# Designing a minibinder against Csm2

A tyrosine on one of the target's helices sits at the centre of this site, with both helices of the starting binder lying against it. The target is the CRISPR system Cms protein Csm2 from Thermaceae, and the binder has 70 residues. All structures and outcomes here come from computational prediction and assessment of the interface, not from measurement.

Target sequence: MEFFENQEKGIYKKGLFDEDAKRWAQDLRNEGQGQDKLKSSQFRNYFHEFRRLEDVFDRYKRETGGDEALAWNRLTSQIELLRAKLAYGGRSNGGPLQKLPLFRSKMDELLSDAKRSPKHFAAVMLFLEAVLAYFYGLEGERGGEAAPRSPERPAQGRRY

Starting binder: SPAGRSLARGALRYFRRERRRLRRRLRRRLRRAGGDRRLRRALRAFAAQAERNLDEDERITRRFFRRFLS

Predicted structure:
């Protein structure tokens, strides 16, 4: 996807961190049915894998004495390992992401874009933070959507 | 914006619910573990790490909404 209005100046595309991120969060919440919907814990786990890569990059920059290009070359292999882990989650024999092709596709797209340059890696991380913030906000506004309704309290006459 | 503040409050409610869910799950698992000291230690360590992850996620989320609500 496009992240920049002007990459050299570090100017992000208008609407990236609000309109685009909110739309992505909505689309990811809408994928699947019942038990097969993306769980917030699954999304959080992949977000933490991205976050780990950010820490690894900072470590590589220190180890190379601030040589960002060398640190970047080391990081791209780690990004590919995370892409492989994501794809393996989609395996047909019980993969936890088997029924979430939209989530797999969108996360893989972000990982592919992150490899384009250090500026893209930073943009992807910030965009993913925004998507996740909207995802959490939508979860909190509407409650859980993975099941029809919470169990009703006794004696209220409602049925499930 | 008003819509942004509504989503920020939603996110905070989400984190409160998730912490309660984590703590309930830990209690159930500790009951099933009984007197198995090694399993109980592993369950507590896992739950502690999960809660630290939620705390970091909440911090990041609050920072995002502060940046975009002002």
């Amino acid at each position: 996807m496009e992240f920049f209005e002007n990459q050299e100046k570090g100017i992000y595309k208008k609407g990236l961190f609000d309109e685009d991120a909110k739309r992505w969060a909505q689309d990811l919440r809408n994928e699947g049915q019942g038990q097969d919907k993306l769980k917030s814990s699954q999304f959080r786990n992949y977000f933490h894998e991205f976050r780990r890569l950010e820490d690894v990059f900072d470590r590589y920059k220190r180890e190379t004495g601030g040589d960002e290009a060398l640190a970047w070359n080391r990081l791209t292999s780690q990004i590919e390992l995370l892409r492989a882990k994501l794809a393996y989650g989609g395996r047909s024999n019980g993969g936890p992401l088997q029924k979430l092709p939209l989530f797999r596709s969108k996360m893989d797209e972000l990982l592919s874009d992150a490899k384009r340059s250090p500026k893209h890696f930073a943009a992807v991380m910030l965009f993913l933070e925004a998507v996740l913030a909207y995802f959490y906000g939508l979860e909190g506004e509407r409650g859980g959507e993975a099941a029809p309704r919470s169990p009703e309290r006794p004696a209220q006459g409602r049925r499930y | 914006s008003p819509a942004g503040r509504s989503l920020a409050r939603g996110a905070l409610r989400y984190f409160r619910r998730e912490r309660r869910r984590l703590r309930r799950r830990l209690r159930r698992r500790l009951r099933r573990a009984g007197g198995d000291r090694r399993l109980r230690r592993a369950l507590r360590a896992f739950a502690a790490q999960a809660e630290r992850n939620l705390d970091e996620d909440e911090r990041i989320t609050r920072r995002f909404f502060r940046r975009f609500l002002s």

That tyrosine is target Tyr136, met by binder Ala11, Tyr14 and Phe15 from helix 1 and Asp57 from helix 2. Beside it lie the target's hydrophobic Ala130, Ala133 and Tyr134, and a neighbouring helix presents the polar Ser40, Arg44, His48 and Arg51. Each design below is made from the baseline, the best binder up to that point, and compared with it. Substitutions are always in the binder.

## 1. Asn53Val/Arg59Lys/Phe65Leu

On binder helix 2, Asn53 grazes target His48, Arg59 has no stable contact, and Phe65 rests on target Ala133. Predicted affinity after these substitutions stands below the baseline's. The variant cannot be placed reliably on the target, so its contacts are unknown. A smaller residue at 65 may cover Ala133 less well, but no substitution is tested alone.

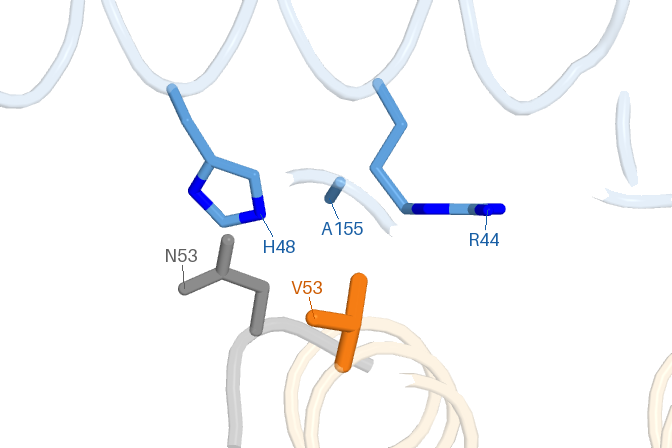
Asn53Val near target Arg44, His48 and Ala155, with the old side chain in gray, the new one in orange and target residues in blue. Only one of the repeated predictions is pictured each time, with dashes for its possible hydrogen bonds; a bond that most other predictions lack is treated as absent in the text.

## 2. Asn53Gln/Arg63Asp/Phe65Arg

Along with Asn53 and Phe65, this design changes Arg63, which forms a salt bridge with target Glu129. The combination is expected to weaken binding. No dependable pose emerges. Plausibly, Asp63 repels Glu129 and Arg65 brings charge onto a hydrophobic surface.

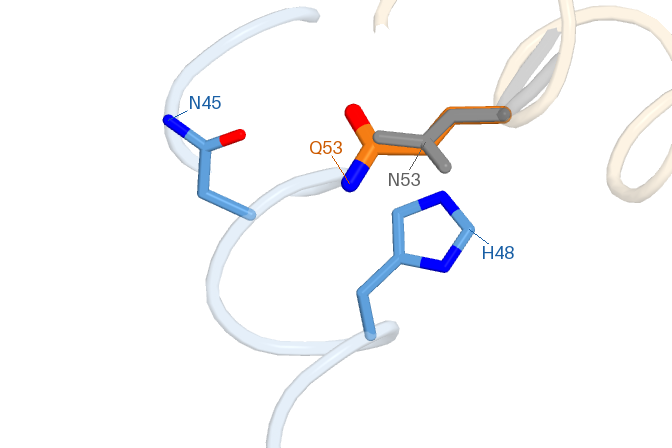
Asn53Gln overlaid on the earlier pose, beside target Asn45 and His48.

## 3. Leu7Phe/Arg17His/Glu18Tyr

On helix 1, Leu7 nestles among target Tyr134, Gly137, Leu138 and Glu141. Arg17 hydrogen-bonds to the backbone of target Glu139, and Glu18 brushes Ser40 and Arg44. The prediction: a worse binder. Its position on the target is uncertain. Phenylalanine may crowd the space leucine fills, and histidine may be too short to reach Glu139.

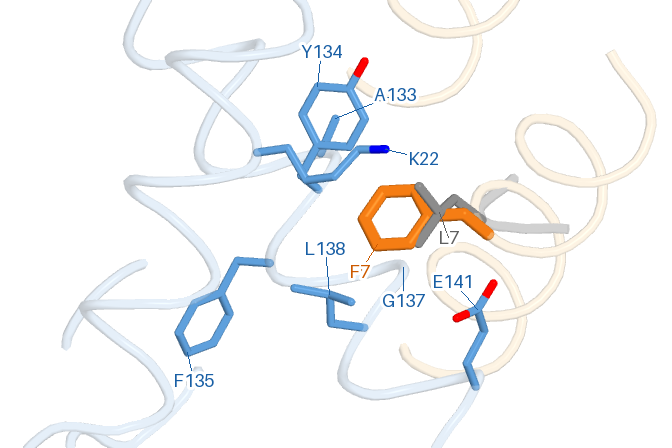
Leu7Phe overlaid on the earlier pose, among target Tyr134, Gly137, Leu138 and Glu141.

## 4. Asn53Met

Here Asn53, with its marginal contact to target His48, changes alone. Scored against the baseline, the variant is predicted to bind better. Met53 makes no consistent target contact, so the contacts do not explain the gain. Methionine favors helices more than asparagine does and may steady helix 2. Asn53Met enters the baseline.

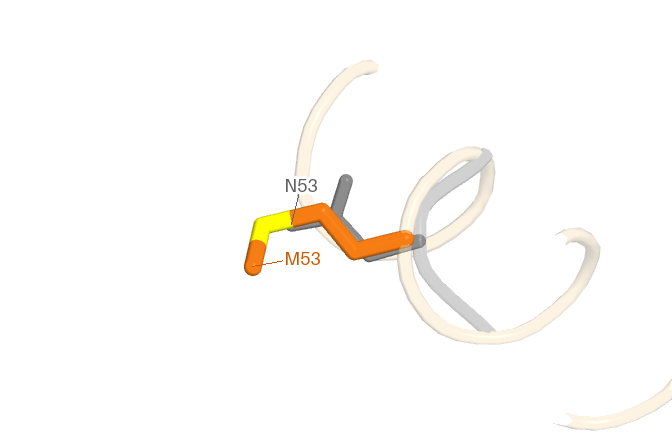
Asn53Met, with no target residue close enough to be drawn.

## 5. Tyr14Phe/Arg21Asn

Binder Tyr14 hydrogen-bonds to target Ser40 and Arg44 while lying against Ser40, Tyr136 and Glu139. Arg21 has no regular partner. Carrying both substitutions, the binder is impaired in modelled binding. Phe14 keeps the packing but lacks the hydroxyl for those hydrogen bonds, and Asn21 makes no lasting contact. The hydroxyl is the likelier cause, though this pair cannot establish that.

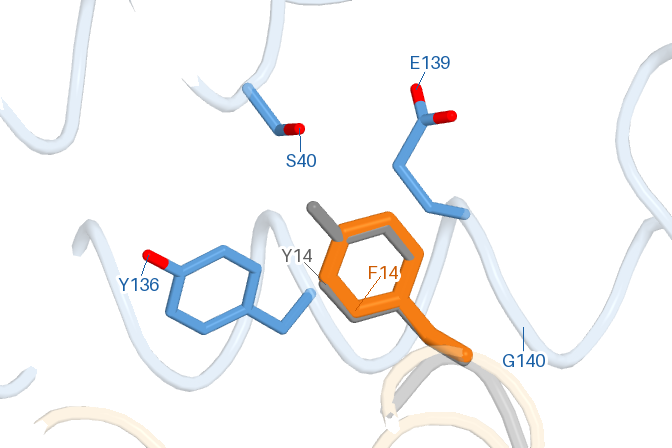
Tyr14Phe beside target Ser40, Tyr136, Glu139 and Gly140.

## 6. Arg29Asn/Glu56Val

Arg29 on helix 1 has no stable contact, while Glu56 on helix 2 forms a salt bridge with target Arg51. In the modelled complex, the pair is an affinity-reducing change. The pose shifts, Val56 only skims Arg51, and Asn29 finds no partner. The salt bridge may have been lost without enough packing to replace it.

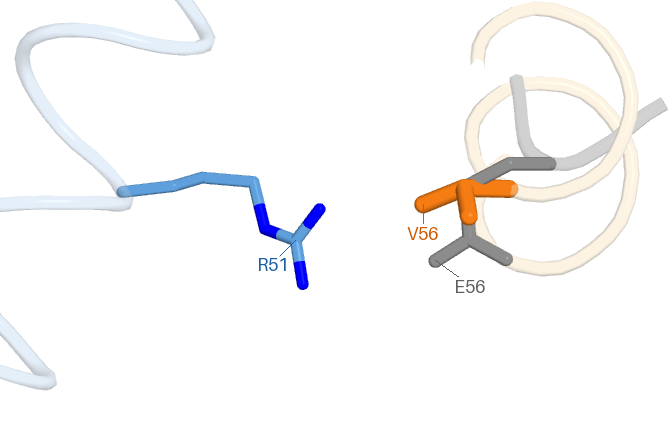
Glu56Val next to target Arg51.

## 7. Gly10Ala/Tyr14Phe/Arg17Ser

Binder Gly10 lightly touches target Tyr136, Gly137, Gly140 and Glu141, while Tyr14 and Arg17 supply hydrogen bonds along the same face. Computed affinity after these substitutions stands far below the baseline's. No trustworthy pose is found. Adding bulk at a close approach while removing nearby polar anchors probably unsettles helix 1.

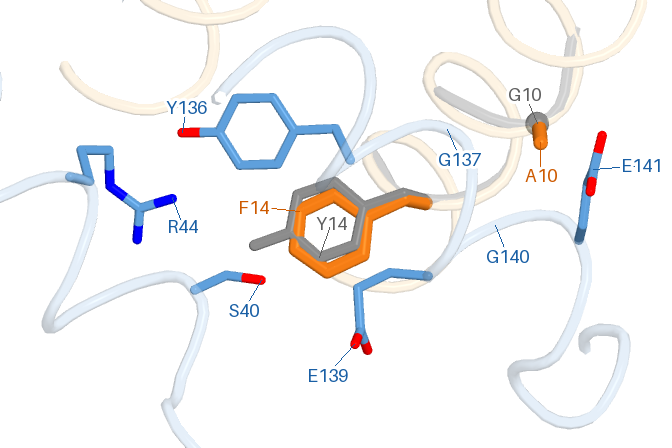
Tyr14Phe and Gly10Ala overlaid on the earlier pose, near target Ser40, Arg44, Tyr136, Gly137 and Gly140.

## 8. Ala3Glu

Ala3, near the binder's N-terminus, has no steady partner. The expectation is that glutamate here leaves binding about unchanged. Glu3 lies against target Lys22 and forms a salt bridge with it, but binder Leu7 loses the contact it has with that lysine in this baseline. The two effects may cancel, and the substitution is not kept.

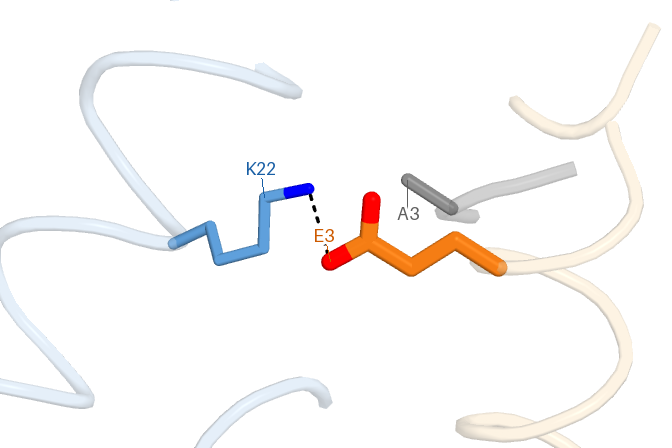
Ala3Glu beside target Lys22.

## 9. Tyr14Phe

This design removes only the hydroxyl with which Tyr14 bonds to target Ser40 and Arg44. The computed result: a worse binder. The ring still meets Ser40, Tyr136 and Glu139, but the hydrogen bonds are gone. They appear to matter in this baseline, and their loss could account for design 5.

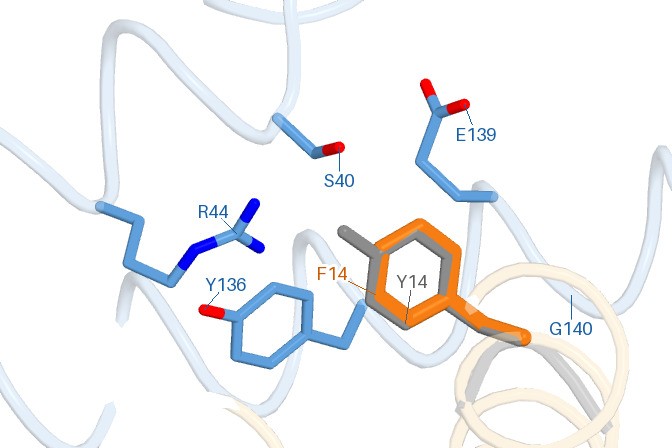
Tyr14Phe with target Ser40, Arg44, Tyr136 and Glu139.

## 10. Gly10Ala

Gly10, where helix 1 passes close to target Gly137 and Gly140, now changes alone. Against the baseline, the variant's predicted binding is judged worse. Ala10 presses on Gly137, Gly140 and Glu141, but binder Ser6 loses its hydrogen bond to Glu141, and Leu7 loses touch with Lys22 and Leu138. Even a methyl group seems to wedge the helices apart, so a new contact can cost more than it gives.

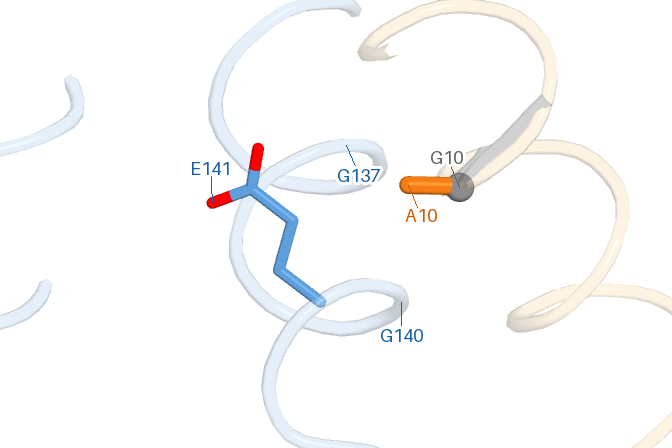
Gly10Ala against target Gly137, Gly140 and Glu141.

## 11. Arg21Asn/Ala50Thr/Glu56Val

Neither Arg21 nor Ala50 contacts the target consistently, and Glu56 pairs with target Arg51. With all three replaced, the binder is improved in predicted binding. Val56 sits against target His48, Thr50 grazes Arg44, and Asn21 remains without a partner. Binder Met53 now rests on Arg44, while the Asp57 salt bridge to Arg44 and the Leu7 contact with Lys22 disappear.

Helix 2 seems to exchange charge pairing for closer packing. Glu56Val also appears in design 6, predicted to be weaker, so its effect may depend on its companions, and no single substitution can take the credit. All three join the baseline.

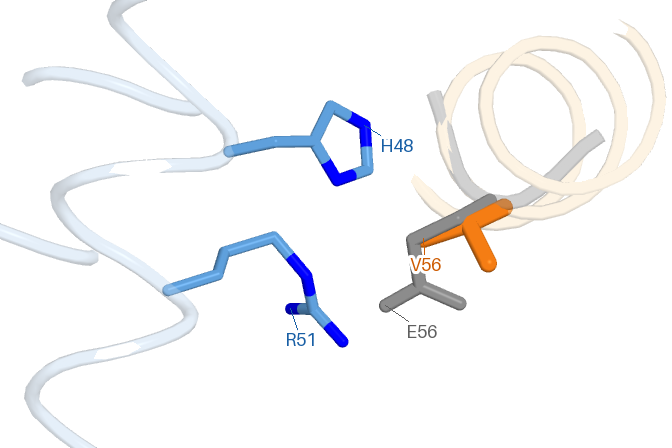
Glu56Val beside target His48 and Arg51.

## 12. Leu54Phe

Leu54 on helix 2 lies against target Arg44. For the modelled complex, phenylalanine here is a strongly affinity-reducing change. The binder has no reliable placement. A rigid ring probably does not fit beside Arg44, which binder Tyr14, Met53 and Asp57 also engage.

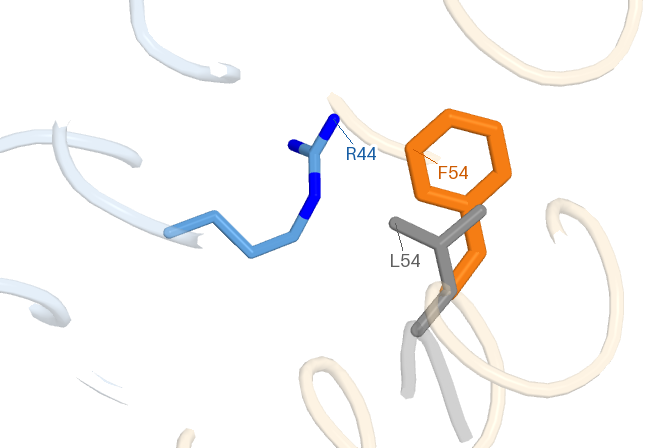
Leu54Phe next to target Arg44.

## 13. Phe15Met

Binder Phe15 leans on target Tyr136. Predicted affinity after Phe15Met falls below that of the baseline. Met15 still reaches Tyr136, but target Arg44 loses its hydrogen bond from Tyr14 and its packing with Met53 and Asp57. The aromatic ring may help hold both binder helices in register with the target.

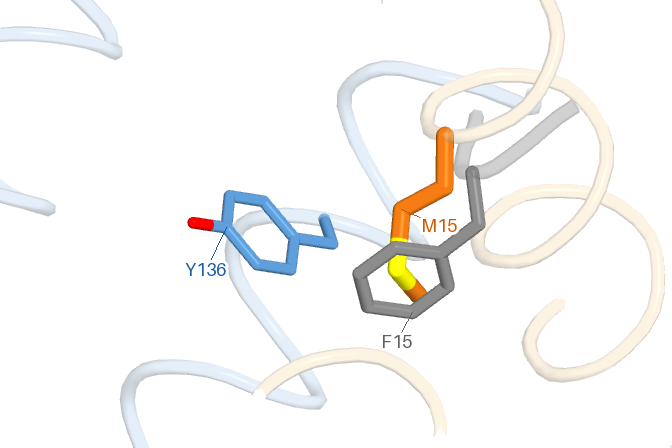
Phe15Met against target Tyr136.

## 14. Phe68Lys

Phe68, near the end of helix 2, touches Phe17 in a target loop. Lysine here is expected to strengthen binding. Lys68 lies along the adjacent target Asp18 and forms a salt bridge with it. At this edge of the site, a complementary charge apparently serves better than an aromatic contact. Phe68Lys is carried forward.

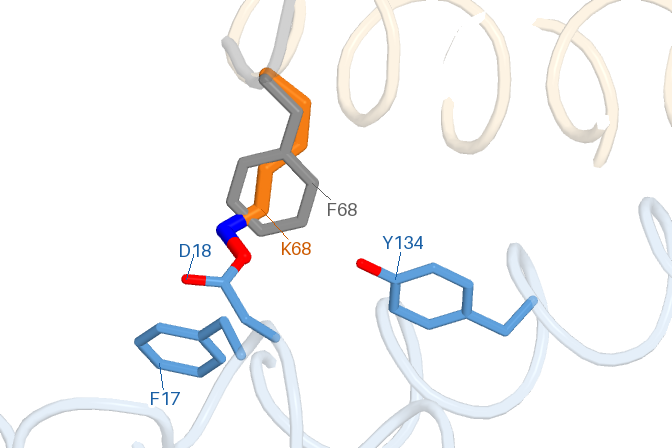
Phe68Lys near target Phe17, Asp18 and Tyr134.

## 15. Tyr14Met/Phe46Tyr

Tyr14 spans target Ser40, Arg44, Tyr136 and Glu139, and Phe46 on helix 2 rests on target Pro154. The prediction for this pair: weaker binding. Met14 retains only Tyr136, and Tyr46 has no stable contact. Binder Glu18 gains a hydrogen bond to Ser40, but Arg17 loses its bond to Glu139, Phe65 leaves Tyr134, and Lys68 no longer lies along Asp18. Losing both ring and hydroxyl at 14 is a likely contributor, although Tyr46 may share the blame.

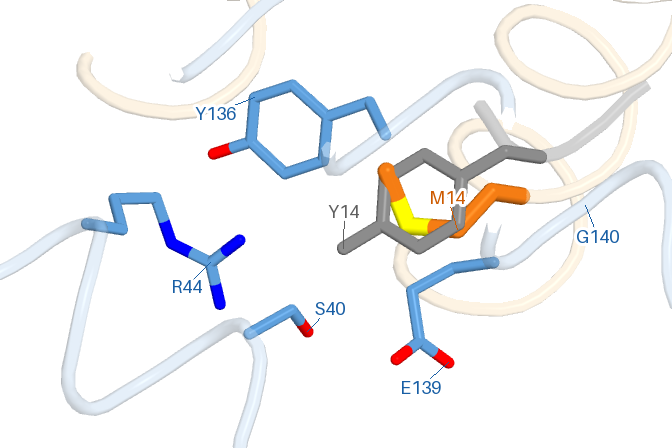
Tyr14Met among target Ser40, Arg44, Tyr136 and Glu139.

## 16. Arg25Ser/Phe46His

Both residues face the loop near the target's C-terminus: Arg25 touches and hydrogen-bonds to Ser150, and Phe46 meets Pro154. Compared with the baseline, the variant's computed binding is judged better. Ser25 has no steady contact, and His46 settles on target Ala155. Binder Arg29 gains a hydrogen bond to the Glu152 backbone, Leu43 takes over Pro154, and Met53 reaches Asn45, though Phe65 loses Tyr134. The smaller side chains may let the loop fit differently against the binder. Their effects cannot be separated, and both enter the baseline.

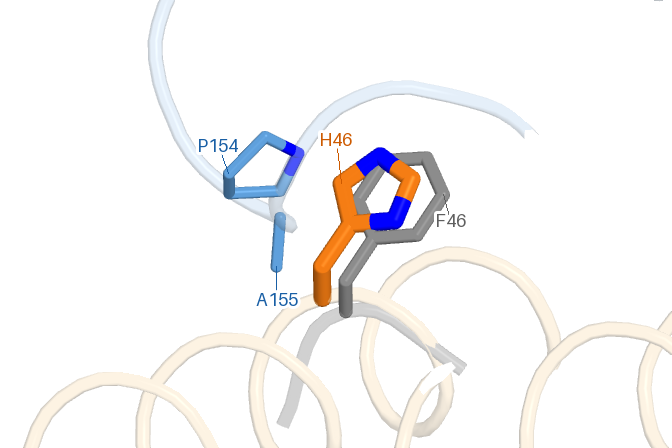
Phe46His beside target Pro154 and Ala155.

## 17. Gly10Ala/Phe15Leu/Arg29Asn

Gly10 skims the target's Gly137 and Gly140, Phe15 contacts Tyr136, and Arg29 now lies along Glu152 and bonds to its backbone. Carrying these substitutions, the binder is severely impaired in predicted binding. Its pose cannot be assigned with confidence. Changes at 10 and 15 were each unfavorable alone, and the shorter Asn29 may also let go of the loop.

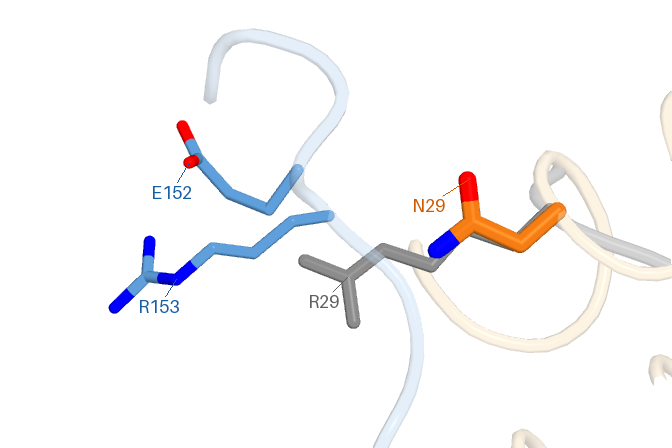
Arg29Asn overlaid on the earlier pose, near target Glu152 and Arg153.

## 18. Ala3Glu/Tyr14Phe

Ala3 still has no regular partner, and Tyr14 still hydrogen-bonds to target Ser40 and Arg44. In the modelled complex, the pair is a roughly affinity-neutral change. Glu3 forms a salt bridge with target Lys22, and Phe14 keeps its packing without the hydrogen bonds. Binder Arg29, Leu43 and Met53 lose their packing against Glu152, Pro154 and Asn45, respectively. The salt bridge may offset these losses, although Ala3Glu gave no net gain in an earlier baseline. Neither substitution is kept.

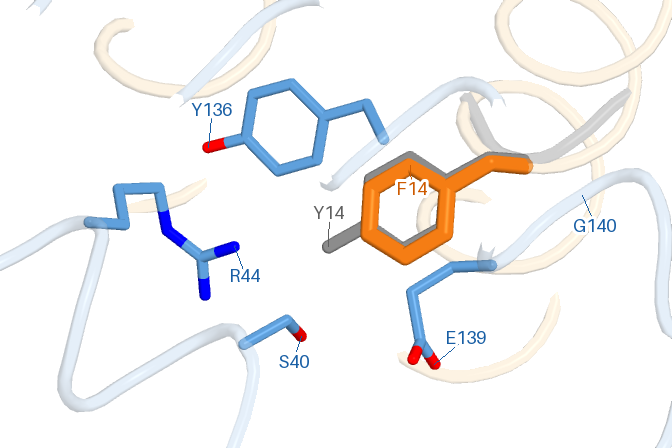
Tyr14Phe near target Ser40, Arg44, Tyr136 and Glu139.

## The resulting binder

The best overall is design 16, which differs from the start by Arg21Asn/Arg25Ser/Phe46His/Ala50Thr/Asn53Met/Glu56Val/Phe68Lys. It is predicted to bind far better than the starting binder, and its interface is modelled with confidence.

Final binder: SPAGRSLARGALRYFRRERRNLRRSLRRRLRRAGGDRRLRRALRAHAAQTERMLDVDERITRRFFRRKLS

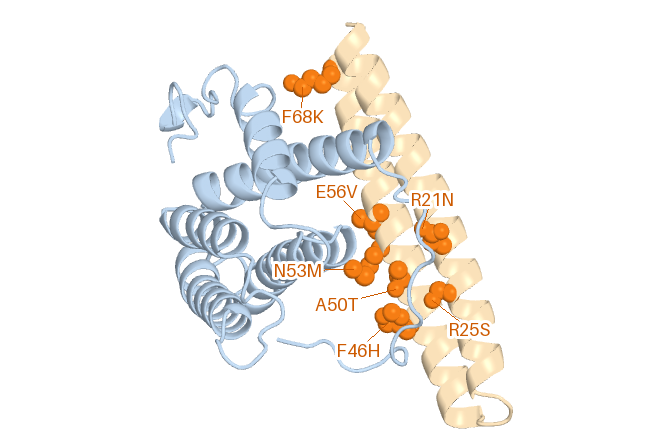
The final complex, with the target in pale blue, the binder in pale orange and side chains that differ from the start as orange spheres.

## What Csm2 wants from a binder

On helix 1, the predictions favor glycine at 10, where the target's glycines allow a close approach, and phenylalanine at 15 against target Tyr136. Tyrosine is preferred at 14, where it combines ring packing with hydrogen bonds to target Ser40 and Arg44. Binder Ser6, Leu7, Arg13 and Arg17 hold the target stretch from Tyr134 to Glu141, though none is tested alone.

On helix 2, they favor the nonpolar Met53, Leu54 and Val56 along target Arg44, His48 and Arg51, with valine supported only alongside Asn21 and Thr50. Binder Asp57 hydrogen-bonds to His48 and Tyr136, while Ile60, Thr61, Phe64 and Phe65 cover the surface around target Phe47 and Ala133. At the edges, the models prefer lysine at 68 for target Asp18, and the Ser25/His46 pair, with which Arg29 and Leu43 engage the C-terminal loop.

The predictions argue against added bulk at 10 or 54, giving up the ring at 15, and removing the hydroxyl at 14 without compensation. They also caution against judging a substitution by its own contacts, since those gained or lost elsewhere can matter as much.